User: A phenylalanine side chain stands out from the strands that form this site on the target, a cupin from Actinomycetes. How does a 72-residue minibinder sit against it?

Target sequence: MSSRLREVSALSALVAAAVSSAALPPSATATPSDQTNGVTLSHTTVDGRDYLLREITIEPGGSTGWHWHDGTVFGVVRQGTLTHNRADCSLDGVYGPGDPITEPGGPAHAHIGRNLGSTPVVMQAVYLLPIGAPLFEDAADPGCGYA

Starting binder: MKKKIDPKDKRIIYDTLLKILSSLSVENEEDREIIKEIDEIFDSLEKVSDDAEKARKYLKKLDEILEKLKKQ

Co-folded model of the target and the binder:
């Protein structure tokens, strides 16, 4: 028996496995935001870390989805009322205009921001990230029943 | 025993830090020095030292930075 059959079978299995892994449905996790948009206002690097200033808008009924950050995020709500929950389903806080919010970094700090109000939520935030890190890391839906 | 930072001061510190960052340009050398100054404030805030004395120091530093920006 030649090795051709083993190579063809192995390649087919690898392709099928890769396709199966890539088919994780977005609806099974709160990975995608819902009616949430962000704009990077500035990006600079100081002493080995990235500072990204962003403005985030969440329309009524929208959410950020469950996520965490590779570093600390410092923010201020500019408009509307942000409802912010921890992954154990407890309320972190309800934040209105002028209220400061801090999101610690690390996978133990998954969280979700929701707009339960009738006006847009607008907030500005600075992300203090390791150089080249993504803005957020997707987190699994912990089963709280809202995202 | 250290007193916790006054919530009004925390609102001012965060608001002012973000407003300063929104006005800076990475192409401007003086602005890069200002970014280094506020980096120290962010480092202290990350260490979660809610200290009323530090809050007064941050507010004074932020006033000095705002004065530098007006002279540009």
């Amino acid at each position: 028996m030649s090795s051709r059959l083993r190579e063809v079978s192995a390649l087919s299995a690898l392709v099928a496995a890769a396709v199966s892994s890539a088919a994780l449905p977005p609806s099974a996790t709160a990975t995608p935001s819902d009616q949430t948009n962000g704009v990077t206002l500035s990006h600079t690097t100081v002493d080995g870390r990235d500072y990204l200033l962003r403005e985030i808008t969440i329309e009524p009924g929208g959410s950020t989805g469950w996520h965490w950050h590779d570093g600390t995020v410092f923010g201020v709500v500019r408009q509307g009322t942000l409802t912010h929950n921890r992954a154990d389903c407890s309320l972190d806080g309800v934040y209105g205009p002028g209220d400061p919010i801090t999101e610690p970094g690390g996978p133990a700090h998954a969280h979700i921001g929701r707009n339960l109000g009738s006006t847009p939520v607008v907030m500005q935030a600075v992300y203090l990230l390791p150089i080249g890190a993504p803005l957020f890391e997707d987190a699994a839906d912990p089963g709280c029943g809202y995202a | 025993m250290k007193k916790k930072i006054d919530p009004k001061d925390k609102r001012i510190i965060y608001d002012t830090l973000l407003k300063i960052l929104s006005s800076l340009s990475v192409e401007n050398e003086e602005d890069r020095e200002i970014i280094k100054e506020i980096d120290e404030i962010f480092d202290s805030l990350e260490k979660v030292s809610d200290d009323a004395e530090k809050a007064r120091k941050y507010l004074k530093k932020l006033d000095e930075i705002l004065e530098k920006l007006k002279k540009q």

Reply: All structures here are computed, and every outcome is a prediction judged at the interface, not a measurement. That phenylalanine is target F74, and two binder helices meet over it. The first also reaches target V76, R78 and P100, while the second runs past target V46, R49 and Y51. Each round is compared with the parent sequence, the best design so far.

User: The first round is Y14Q, in the binder's first helix. What happens?

Reply: Y14 lies against target F74 and P100 and hydrogen-bonds to T102. The mutant ranks far lower. Glutamine finds no steady partner, the binder shifts, and binder K10, R11 and V26 each lose an interaction. This suggests that the tyrosine helps position the whole binder.

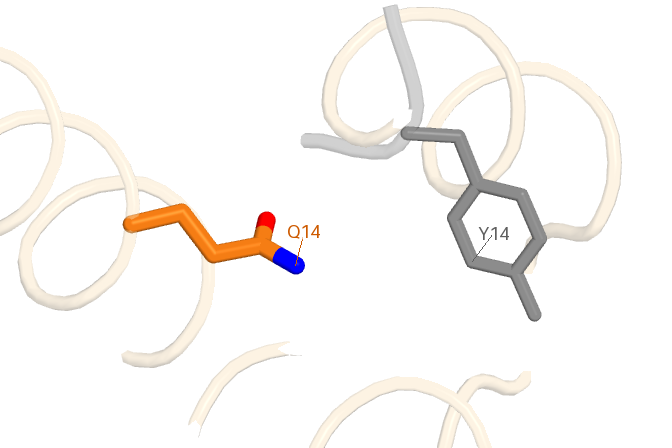
Y14Q, with the old binder laid onto the new pose, the old side chain gray and the new one orange; target residues, blue elsewhere, are too distant to appear. Here and below, any dashes link polar atoms that lie close in one sampled model; the description keeps to bonds found in a majority of the models.

User: What about R11Q?

Reply: R11 rests on target G98 and P100 and forms a salt bridge with D99. The prediction comes out about level, and the parent sequence stays. Glutamine still touches G98 and P100 and adds a hydrogen bond to the G98 backbone, which may offset the lost charge pair.

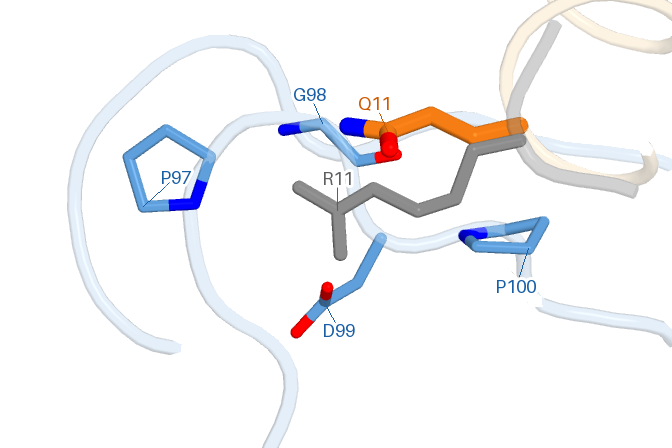
R11Q beside target P97, G98, D99 and P100.

User: How does S22W fare?

Reply: S22 only grazes target L53. With tryptophan the design ranks far lower and cannot be placed reliably. There is probably too little room for so large a ring.

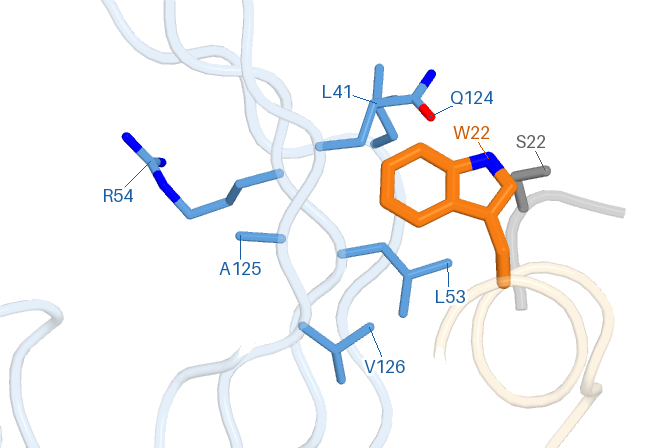
S22W with target L53, Q124 and V126.

User: And R11K?

Reply: This again replaces the arginine that meets target G98, D99 and P100. It comes out far behind, with no dependable pose. Lysine keeps the charge, yet neutral glutamine is the one tolerated, so charge alone seems not to decide this position. The contacts don't explain the difference.

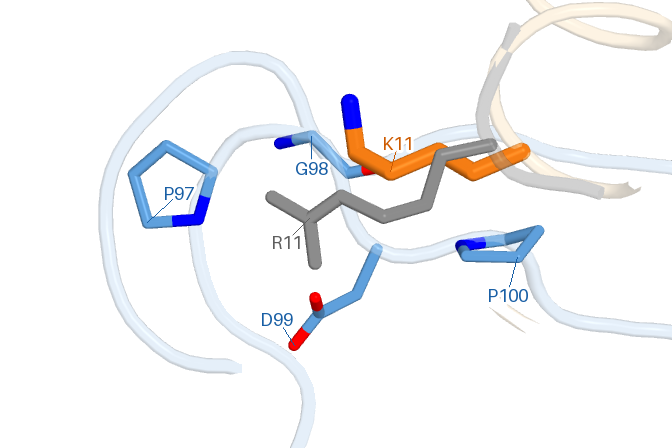
R11K laid onto the earlier pose, near target G98, D99 and P100.

User: What does D39Q/F42Y do in the second helix?

Reply: D39 touches target V46, hydrogen-bonds to Y51 and pairs with R49, though it also sits near the negative D47. Binder F42 nestles among target Y51, F74, V126 and L128. Together the mutations rank far lower, and the binder's placement becomes uncertain. A hydroxyl may be unwelcome in that hydrophobic patch, but the effects can't be separated.

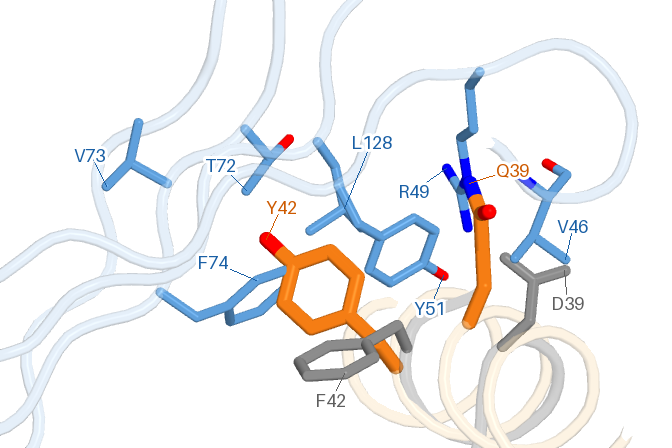
D39Q/F42Y laid onto the earlier pose, with target R49, Y51, F74 and L128.

User: What comes of L45F?

Reply: L45 leans on target F74. The mutation puts the design far behind in the prediction, without a trustworthy pose. Aromatic rings can stack, but this spot may fit only something less bulky and rigid.

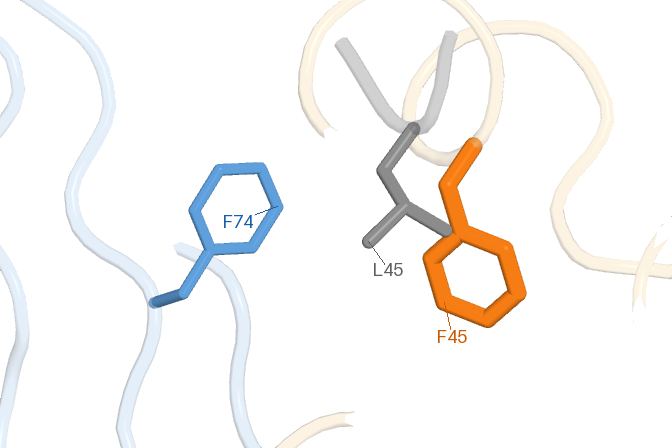
L45F next to target F74.

User: How about D15I?

Reply: D15 forms a salt bridge with target R78. The variant ranks far lower, and no clear docking emerges. Isoleucine cannot pair with arginine, so it plausibly leaves that charge facing a greasy surface.

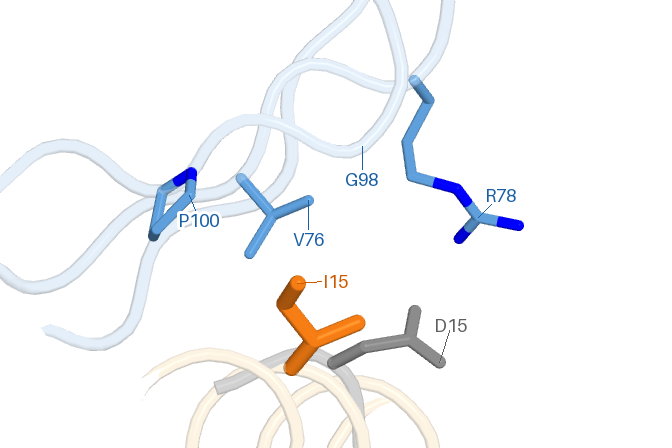
D15I with target V76, R78, G98 and P100.

User: And K36Y/D39I?

Reply: Both original residues touch target V46, and D39 also engages target R49 and Y51. This pair comes out far behind, its position unresolved. Added bulk around V46 could be responsible, though neither mutation can be singled out.

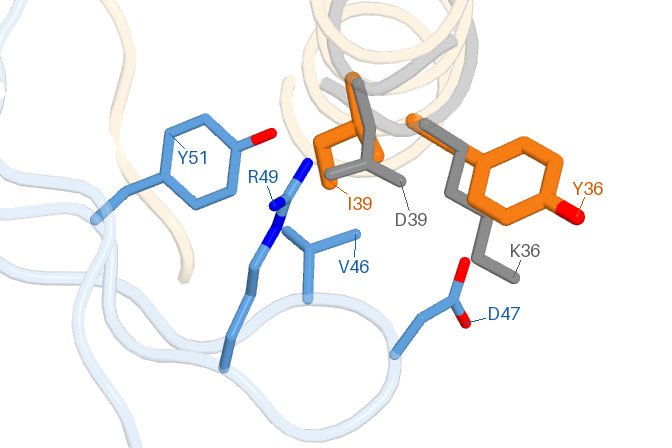
K36Y/D39I laid onto the earlier pose, near target V46, D47, R49 and Y51.

User: Y14F removes a hydroxyl. What follows?

Reply: That hydroxyl bonds to target T102, while the ring contacts F74 and P100. The design ranks far lower and has no reliable pose. Since the ring remains, the hydrogen bond is probably an important part of what tyrosine supplies.

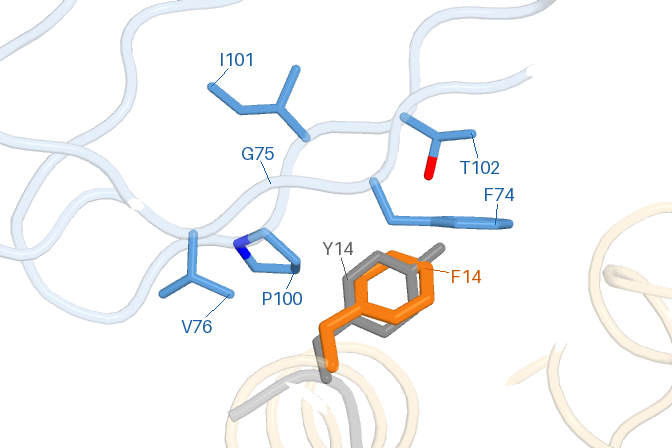
Y14F among target F74, V76, P100 and T102.

User: What is predicted for D43S/L45V?

Reply: D43 pairs with target R49, and L45 touches target F74. The double mutant falls far behind, with no convincing placement. Serine gives up the charge, and valine is shorter and less suited to a helix than leucine, so either could contribute.

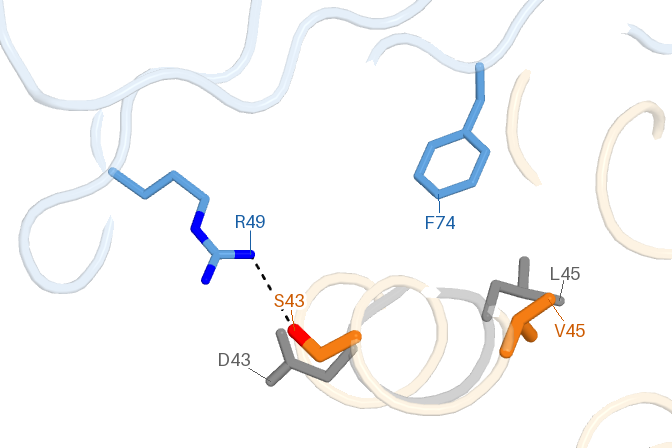
D43S/L45V with target R49 and F74.

User: Where does F42L land?

Reply: F42 spans target Y51, F74, V126 and L128. Leucine there ranks far lower. It reaches only F74 and L128, and binder E46 loses its salt bridge to target R49. The patch appears to need the breadth of a ring as well as hydrophobicity.

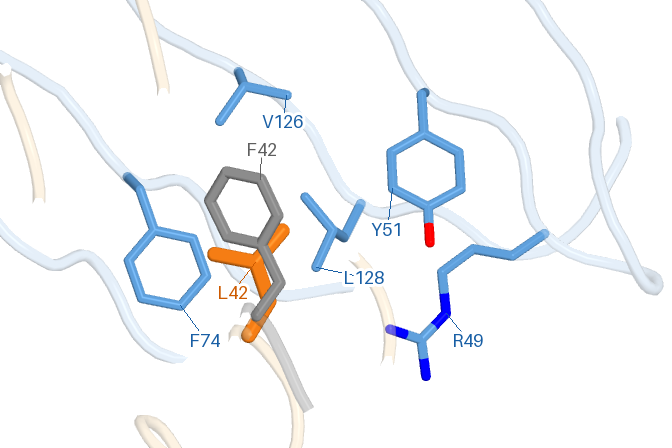
F42L with target R49, Y51, F74, V126 and L128.

User: What about D15E/E46W?

Reply: D15 pairs with target R78. Binder E46 pairs with target R49, hydrogen-bonds to T72 and touches F74. The combination comes out far behind, and its pose is in doubt. Tryptophan cannot keep the salt bridge, and the longer glutamate may meet R78 poorly, but their shares are unknown.

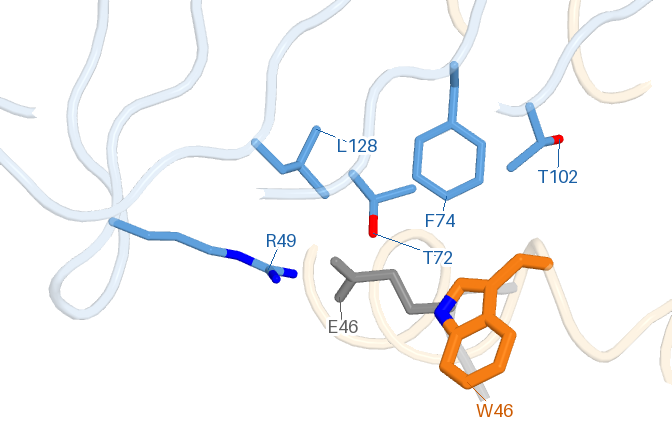
E46W laid onto the earlier pose, near target R49, T72 and F74.

User: And L21H?

Reply: L21 sits against target V126. Histidine ranks far lower, leaving no well-defined complex. A polar ring is likely a poor partner for valine's hydrocarbon side chain.

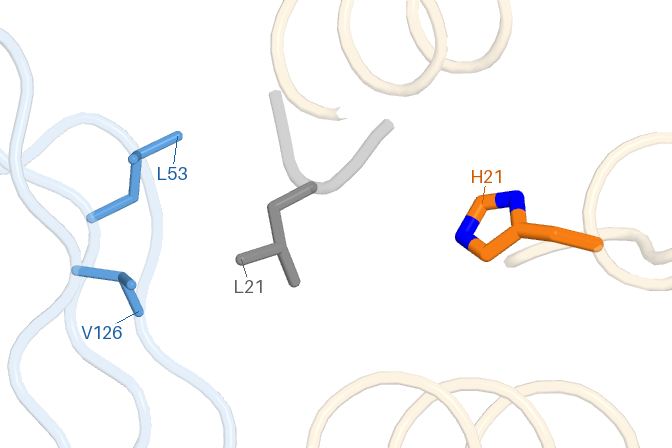
L21H laid onto the earlier pose, beside target L53 and V126.

User: How does D39A fare?

Reply: D39 contacts target V46, R49 and Y51, close to the like-charged D47. Alanine comes out ahead, so D39A enters the parent sequence. It touches only Y51. Relief from repulsion, perhaps with alanine's preference for helices, seems to outweigh the lost salt bridge and hydrogen bond. Glutamine and isoleucine also remove the charge, but they are larger and each comes with another mutation, so those rounds don't test this idea cleanly.

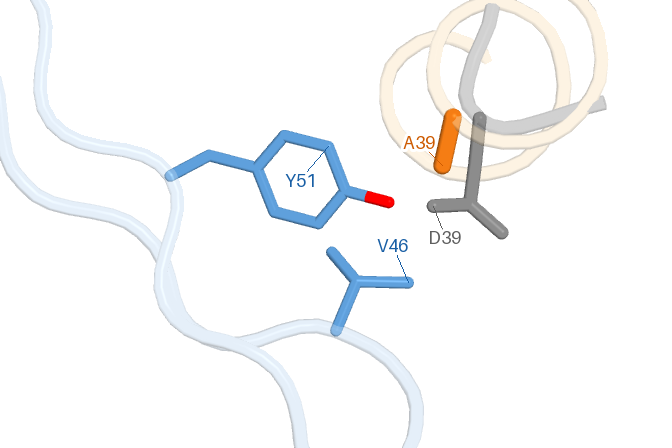
D39A, with the old binder laid onto the new pose, near target V46 and Y51.

User: What does F42I do on that background?

Reply: F42 still covers target Y51, F74, V126 and L128. The mutant ranks lower than the new parent sequence. Like leucine, isoleucine keeps only F74 and L128. Binder L17 gains contact with target F74, but binder E46 lets go of target T72. Incomplete coverage of the patch is again the likely cost.

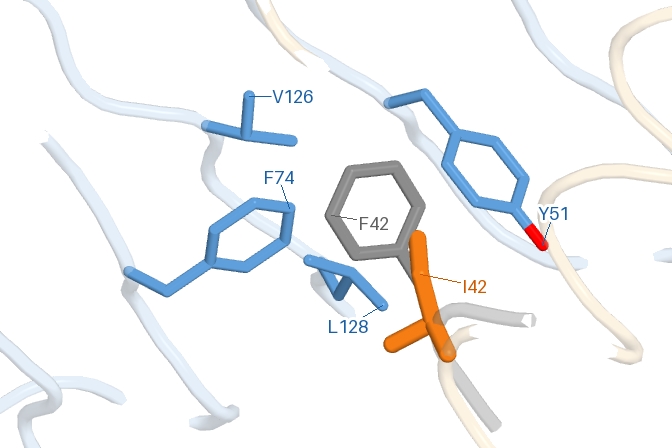
F42I with target Y51, F74, V126 and L128.

User: How about Y14W/S23N?

Reply: Y14 meets target F74, P100 and T102, whereas S23 has no lasting contact. The pair comes out far behind and cannot be positioned with confidence. The other mutations at position 14 make tryptophan the likelier cause, although this round doesn't isolate it.

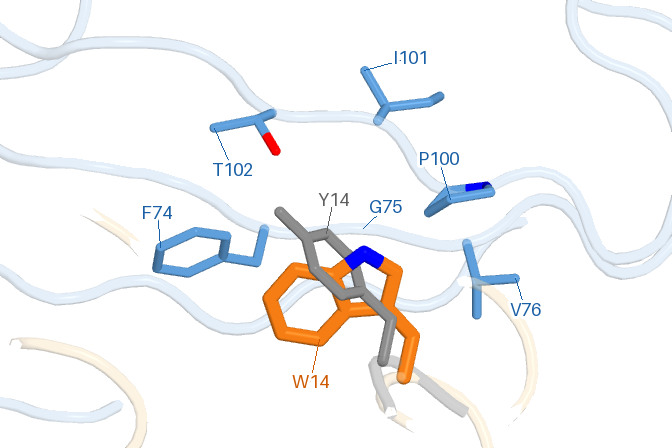
Y14W among target F74, V76, P100 and T102.

User: And K19S/I35F?

Reply: K19 just brushes target R78, and I35 lies on target T44 and V46. This design ranks higher, and both mutations are carried forward. S19 remains marginal to the interface, while F35 keeps T44 and V46 and also reaches target Y51. That aromatic contact is a plausible reason, but a contribution from K19S can't be excluded.

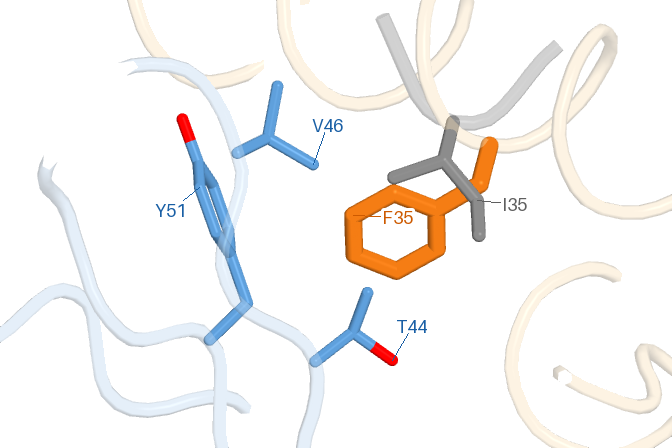
I35F with target T44, V46 and Y51.

User: Which design is best overall?

Reply: The one carrying K19S/I35F/D39A, which ranks far higher than the start and has a confidently predicted interface.

Final binder: MKKKIDPKDKRIIYDTLLSILSSLSVENEEDREIFKEIAEIFDSLEKVSDDAEKARKYLKKLDEILEKLKKQ

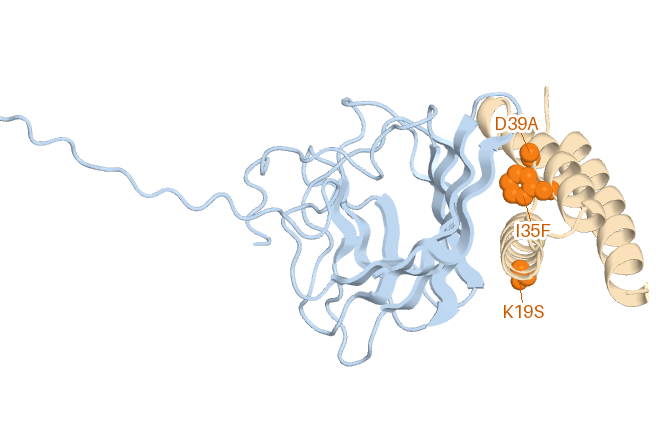
The whole final complex, with the target pale blue, the binder pale orange and the K19S/I35F/D39A side chains as orange spheres.

User: So what does this target want from a binder?

Reply: The predictions favor a hydrophobic center with closely fitted rings. Tyrosine at binder position 14 covers target F74, V76 and P100 and bonds to T102, while phenylalanine at 42 meets target F74, V126 and L128. Binder leucines 18, 21 and 45 fill in around them. Near target Y51, the predictions favor a small, neutral alanine at 39 and, tested only alongside K19S, phenylalanine at 35.

At the rim, they favor acids facing the target's arginines: binder D15 for R78, and binder D43 and E46 for R49. In the final model, D43 also hydrogen-bonds to target Y51, and E46 to target T72. Position 11 accepts arginine or glutamine, but not lysine.

They disfavor replacing Y14, aliphatic side chains at 42, bulky rings at 22 or 45, histidine at 21, isoleucine at 15, and an aspartate at 39 beside target D47.